# Designing a minibinder for a Flavobacteriaceae OmpA family protein

The target is an OmpA family protein from Flavobacteriaceae, possibly a single domain of it.

Target sequence: MDKDDKCPDVAGTVANAGCPEVTEEVQKQLNDYARTILFDTGKSSIKAESTSVMVDIITILKEYPTAKFTVEGHTDSVGSQKLNQSLSESRALSVKEFLVDKGIEEFRLSAIGYGEDKPIASNNTRTGRKENRRVEINLVK

Starting minibinder: QSALESYFDSVDSYSGEDLLELEGFFPEGVLNDFKEDGVDFAKDAEKTKAAIKAFIEEEDNAPLVIIEFRAYQARKAAQ

A model of the two together, with the target as the first chain:
């Protein structure tokens, strides 16, 4: 009902008439999906294998129609900082453009590349580098 | 034909001297992985090339190393 009605704009109304909120659990689920997005080697084009996860992401974004998100691109430390910055920016933009093409409102999304600057794991191990090569889709508060 | 084949062709074309120069374009963590796999950039060119290709296949930003090395070689040749 809420998804089909685009979340009624009713100020002061209790949860039954209000818009769904993006919780920590929903944010985590969204990023669990986003981290599985695959790109062609050295490129920003999204691999066809990632179409199903993109659909899953779109489904979540449509369930929270008033929420805005930043699409963030991240790499590991392989390659120069300058090239990784450019690649991550292009990858974030590709993801945003895919989502917009599938009906997500453009004003709800921004795209930012962080290159190698925000690691979440060690760049000294294969496993850590794999974790660092990721897209995140983070709620704008 | 593919971007991956182009990177592999570049790696296959590298001389022993090229491989020694290319070694400096990898971060220490990757060089340590190569060392643990028994790769010696100075002594076994074919094993080294195979390792670099496997690395390029596994890490989707790894081709940036080859892109940077190509640019370096072009600058060096212009001297």

Every structure and binding outcome described here is computed rather than measured.

## The loop between binder helices 4 and 5

The first step puts tyrosine in place of Glu59 and histidine in place of Pro63. The glutamate forms salt bridges with the target's Arg129 and Arg133 but lies near its like-charged Asp76; the proline, in helix 5, rests against target Thr41 and Gly42. The pair is likely detrimental to binding relative to the starting design. Tyr59 meets both arginines and target Val78, but His63 finds no steady partner. Binder Glu58 and Asp60 also lose polar contacts, which may explain the setback.

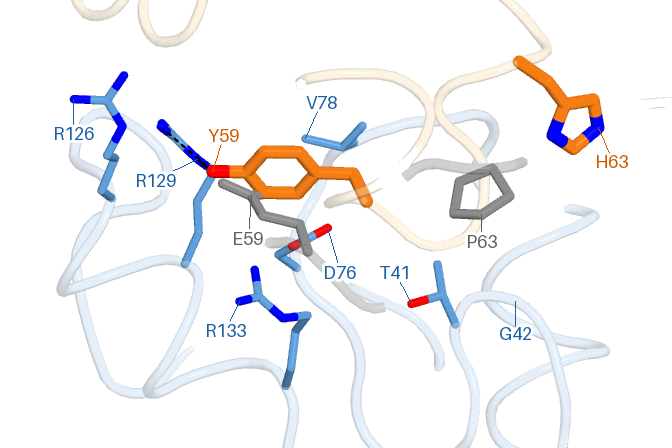
Tyrosine in place of Glu59 and histidine in place of Pro63 near target Gly42, Arg129 and Arg133, with old side chains gray, new ones orange and target residues blue. Only one of the repeated predictions is pictured each time, with dashes for its possible hydrogen bonds; the text counts only contacts that most of the models share.

Next, histidine in place of Pro63 is paired with leucine in place of Ile56, a helix 4 residue grazing target Thr41. Predicted affinity increases, making this the running best. Leu56 still only grazes Thr41, while His63 lies against target Gly42. These contacts do not explain the gain.

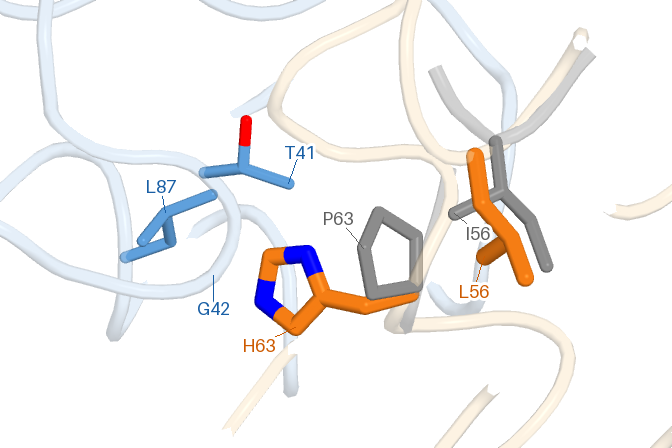
Histidine in place of Pro63 and leucine in place of Ile56, near target Thr41, Gly42 and Leu87.

Glutamate in place of Leu56 comes with leucine in place of Ala62, which brushes target Val78 from helix 5. This is likely a far poorer binder than the running best. Glu56 settles against target Thr41, but Leu62 has no lasting contact, and binder Phe55, Glu59 and Asp60 lose interactions. The substitutions may distort the loop between them.

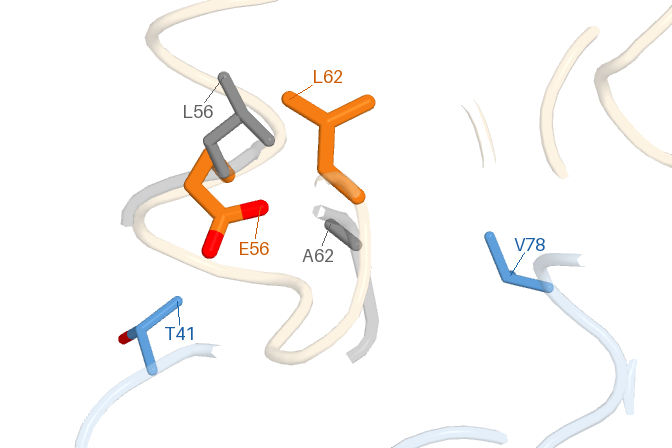
Glutamate in place of Leu56 and leucine in place of Ala62, near target Thr41 and Val78.

Now come proline in place of Leu56, tyrosine in place of Glu59 and histidine in place of Asp60, which holds target Arg91 by a salt bridge and a backbone hydrogen bond. All told, the variant is predicted to bind far more weakly, with no reliable placement on the target. Proline may disrupt helix 4, and histidine cannot supply aspartate's negative charge.

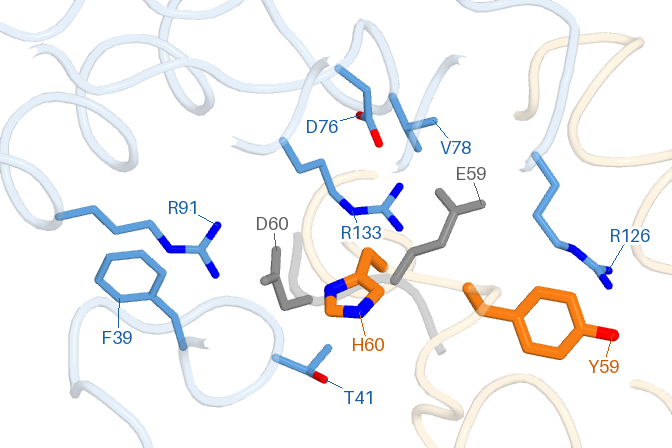
Histidine in place of Asp60 and tyrosine in place of Glu59, near target Arg91 and Arg133.

Tyrosine in place of Glu59 returns with lysine in place of Glu23 and glutamate in place of Ala42, two binder positions without steady target contact. The combination is likely beneficial and becomes the running best. Lys23 and Glu42 stay off the target. Tyr59 lies against target Asp76, Val78, Arg129 and Arg133, hydrogen bonding to Arg129, and His63 reaches target Leu87. An uncharged ring may suit this mixed-charge patch, although the first step suggests that context matters.

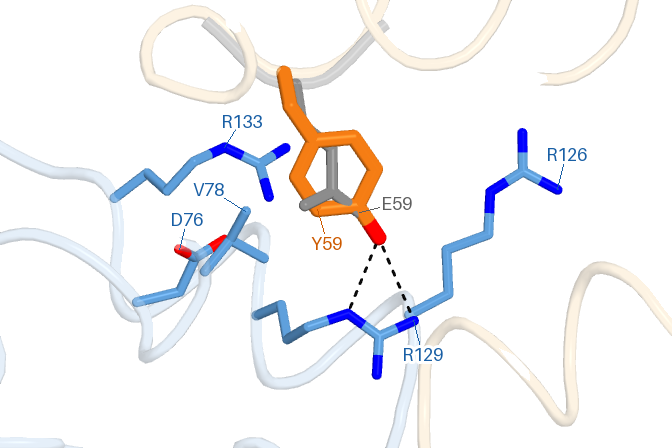
Tyrosine in place of Glu59, among target Asp76, Val78, Arg129 and Arg133.

## Around the target's arginines

Alanine in place of Glu58, the helix 4 partner of target Arg126, accompanies methionine in place of His63, which touches target Gly42 and Leu87. Predicted affinity falls sharply. Ala58 cannot form the salt bridge, Met63 trades Leu87 for target Thr41, and binder Tyr59 leaves target Asp76. Either mutation could be responsible.

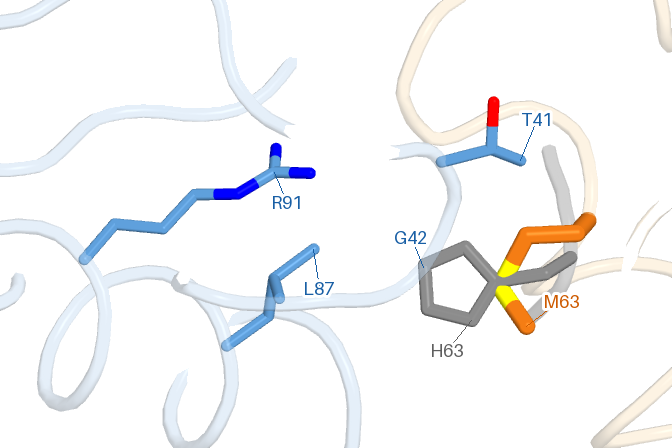
Methionine in place of His63, near target Thr41, Gly42 and Leu87.

The following step puts tyrosine in place of Asp33 in helix 3, valine in place of Glu58 and serine in place of Asp60. These acids pair with target Arg129, Arg126 and Arg91, respectively. The result is likely a much poorer binder, with no dependable bound structure. Stripping negative charge from an arginine-rich interface is a plausible cause.

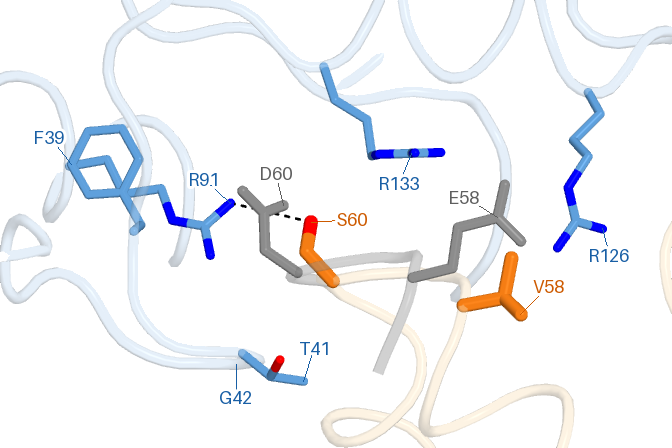
Serine in place of Asp60 and valine in place of Glu58, near target Arg91 and Arg126.

Leucine in place of Glu58, still paired with target Arg126, comes with asparagine in place of Ile67, which skims target Leu83 from helix 5. Overall, modelled binding is much weaker. Leu58 only brushes target Thr41, Asn67 makes no steady contact, and the binder shifts, pulling its Pro27 and Val30 off the target. The lost salt bridge may have helped fix its orientation.

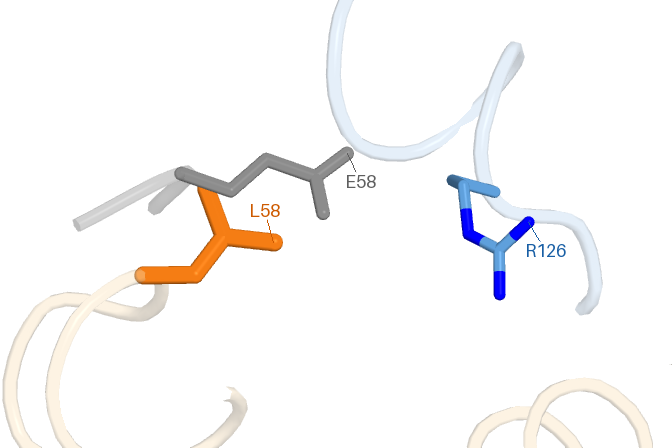
Leucine in place of Glu58, beside target Arg126.

Next come arginine in place of Ala3, tryptophan in place of Tyr59 and glycine in place of Ala62. Ala3, in helix 1, brushes target Thr41 and Lys43; Tyr59 spans target Asp76, Val78, Arg129 and Arg133; Ala62 grazes Val78. The set is likely very detrimental. Arg3 and Gly62 make only glancing contact. Trp59 reaches target Arg126 but gives up Asp76, Val78 and the hydrogen bond to Arg129. The larger ring may fit poorly, or glycine may loosen helix 5.

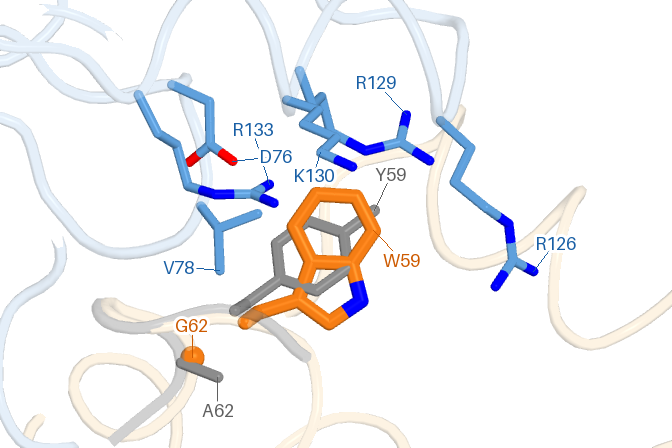
Tryptophan in place of Tyr59 and glycine in place of Ala62, near target Val78, Arg126 and Arg129.

Methionine in place of Asp33, the partner of target Arg129, joins isoleucine in place of Val65, which skims target Val78 and Gly79 from helix 5. Expected affinity drops steeply, and no trustworthy complex emerges. Losing Asp33's charge is again suspect, though crowding by isoleucine is also possible.

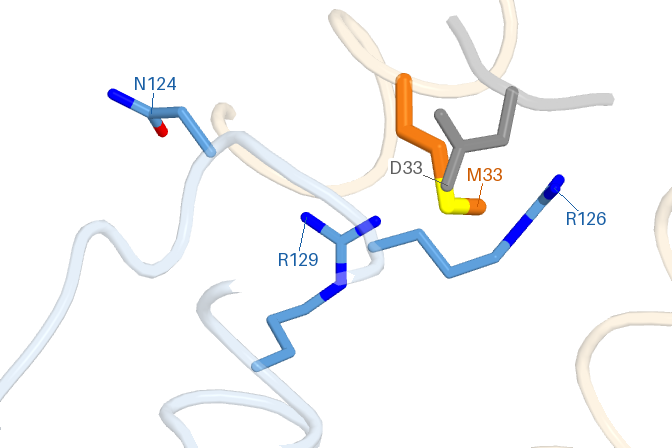
Methionine in place of Asp33, near target Arg126 and Arg129.

## Target Val78 and the neighboring helix

This step puts asparagine in place of Tyr7, which has no steady target contact, and glutamate in place of Pro27, a loop residue resting on target Val78. This is likely a far poorer binder than the running best. Glu27 merely skims target Ser77, Val78 and Gly79, and binder Val30 leaves target Arg129. Proline's rigid, nonpolar ring probably suits Val78 better, although Tyr7 may also support the fold.

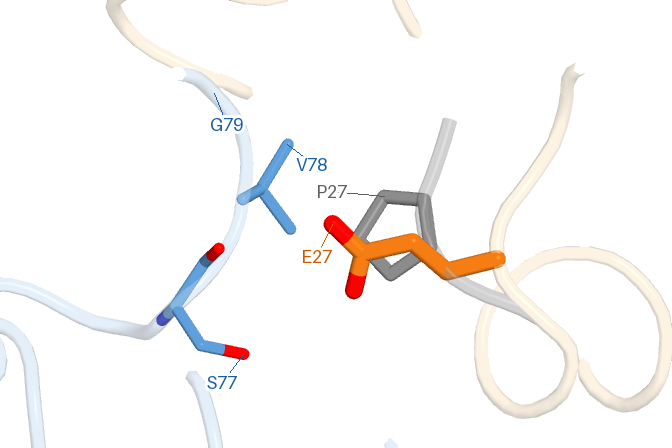
Glutamate in place of Pro27, beside target Ser77, Val78 and Gly79.

Glutamine in place of Phe8, which has no regular target partner in helix 1, accompanies leucine in place of Phe55, which leans on target Val78 from helix 4. On balance, the variant is predicted to bind more strongly, and becomes the running best. Neither new residue touches the target steadily, so the contacts leave the gain unexplained. The ring at position 55 appears dispensable.

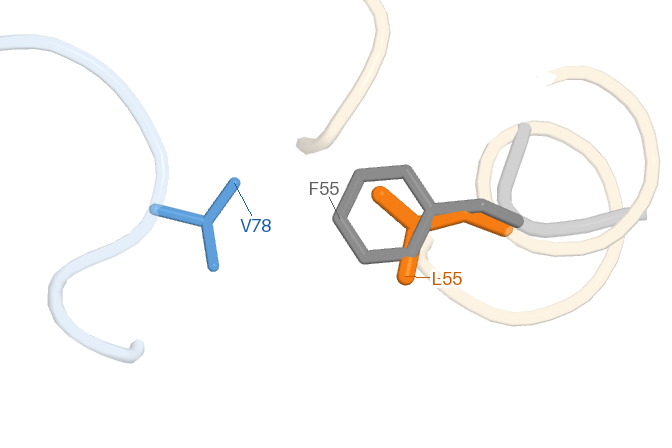
Leucine in place of Phe55, near target Val78.

In helix 5, isoleucine in place of Leu64 comes with lysine in place of Glu68. Leu64 touches target Leu83 and Asn84, while Glu68 lies along target Gly79, Ser80 and Leu83, hydrogen bonding to Ser80's side chain and backbone. The pair is likely highly detrimental. Ile64 trades Asn84 for Gly79, Lys68 disengages, and the binder shifts. Lysine cannot accept hydrogen bonds as a carboxylate does, which probably removes an anchor.

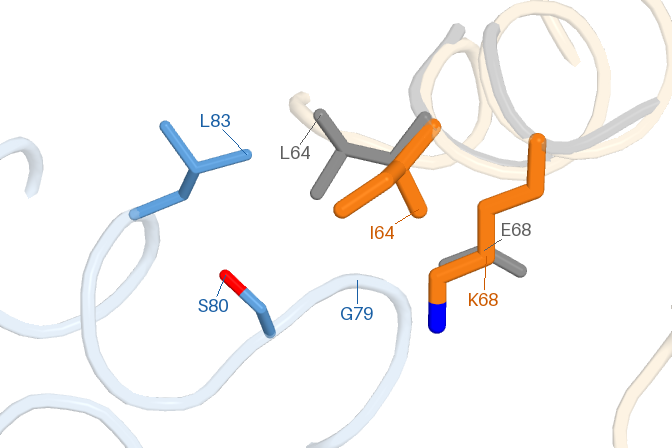
Isoleucine in place of Leu64 and lysine in place of Glu68, near target Gly79, Ser80 and Leu83, with the old binder overlaid on the new pose.

## Target Asp76 and its flanking arginines

Threonine in place of Asp37, which pairs with target Arg126 from helix 3, joins glutamine in place of Tyr59, the ring against target Asp76, Val78, Arg129 and Arg133. Predicted affinity decreases. Thr37 loses the salt bridge; Gln59 hydrogen bonds to Asp76 and touches Arg133 but misses Val78 and Arg129. Either loss could matter.

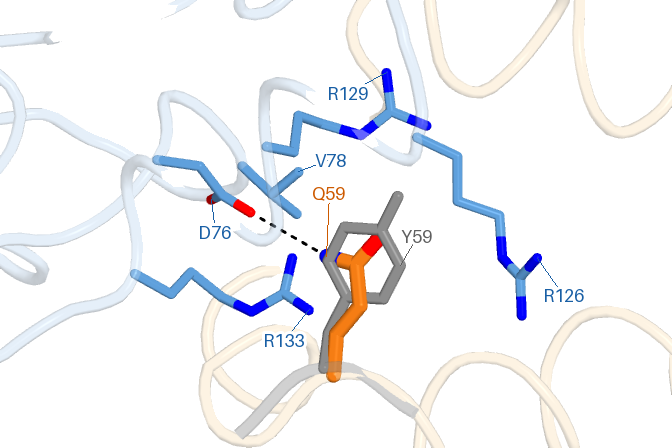
Glutamine in place of Tyr59, near target Asp76, Val78, Arg129 and Arg133.

Alanine in place of Val30, which meets target Arg129 from helix 3, comes with asparagine in place of Leu56, still grazing target Thr41. This is likely a much poorer binder, and its position on the target is uncertain. Both mutations remove nonpolar bulk that may support the interface or the fold.

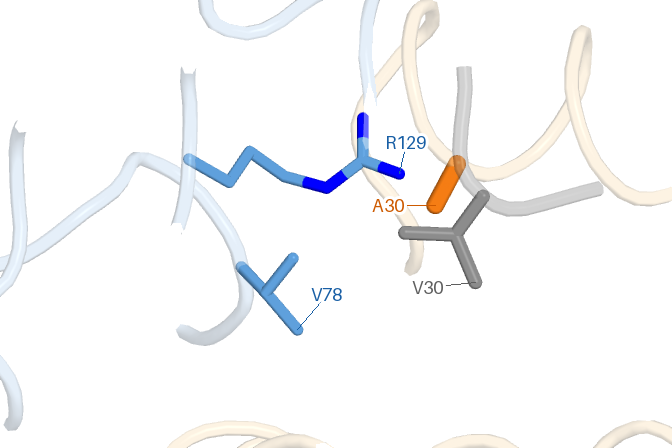
Alanine in place of Val30, near target Val78 and Arg129.

Another step puts glycine in place of Tyr7, proline in place of Leu56 and aspartate in place of Asn61. Tyr7 and Leu56 brush target Gly42 and Thr41, respectively, while the loop's Asn61 hydrogen bonds to target Asp76, Asn84 and the Val78 backbone. Altogether, computed binding is far weaker. Asp61 gains salt bridges to target Arg129 and Arg133 but loses those hydrogen bonds and sits near Asp76's like charge. Gly7 and Pro56, now off the target, may also destabilize their helices.

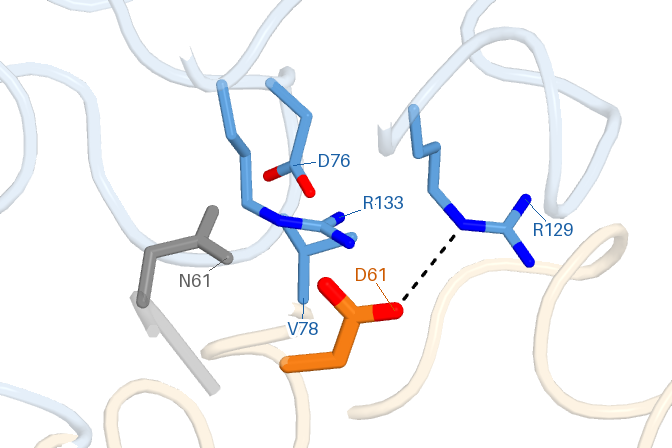
Aspartate in place of Asn61, near target Asp76, Val78, Arg129 and Arg133, with the old binder overlaid on the new pose.

Serine in place of Ala50, a helix 4 residue off the interface, accompanies aspartate in place of Tyr59, which covers target Asp76, Val78, Arg129 and Arg133. The pair is likely neutral for binding, and the running best stays. Despite nearby Asp76, Asp59 forms a salt bridge with Arg133, and binder Glu58 and Asn61 gain contacts. These may offset the lost ring.

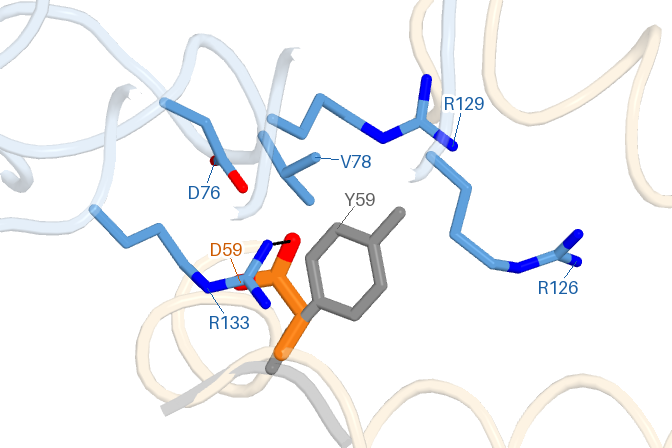
Aspartate in place of Tyr59, near target Asp76, Arg129 and Arg133.

## What the target wants from a binder

The best design overall carries Gln8, Lys23, Glu42, Leu55, Leu56, Tyr59 and His63. It is predicted to bind far better than the starting design, with a confidently modelled interface.

Final minibinder: QSALESYQDSVDSYSGEDLLELKGFFPEGVLNDFKEDGVDFEKDAEKTKAAIKALLEEYDNAHLVIIEFRAYQARKAAQ

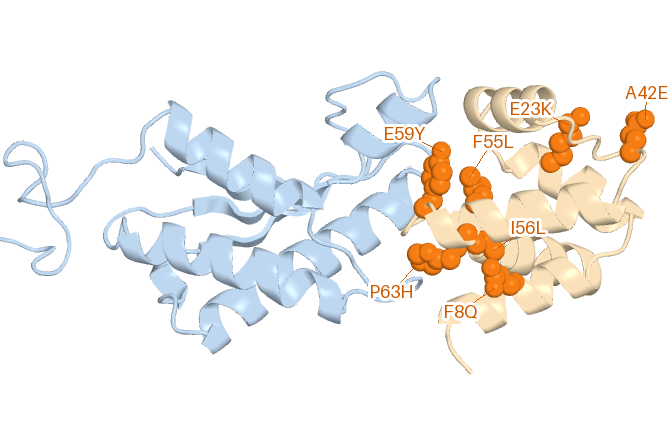
The final complex, with the target pale blue, the binder pale orange and side chains that differ from the start as orange spheres.

Because mutations come in groups, lessons about single positions are inferences. The predictions favor acids facing the target's arginines: binder Asp33 and Asp37 at Arg129 and Arg126, and Asp60 at Arg91. Glu58 also seems worth keeping, although it makes no steady contact in the final model. Position 59 accommodates tyrosine or aspartate, while Asn61 and Glu68 supply hydrogen bonds around the target's Asp76–Asn84 stretch.

They also favor nonpolar contacts from binder Leu4 to target Thr41, Pro27 to Val78, Val30 to Arg129, and Leu64 and Ile67 to Leu83, with binder His63 against target Gly42 and Leu87. They argue against removing the acids at 33, 37, 58 and 60, placing charge at 27 or 61, reversing it at 68, or putting proline or polar residues at 56.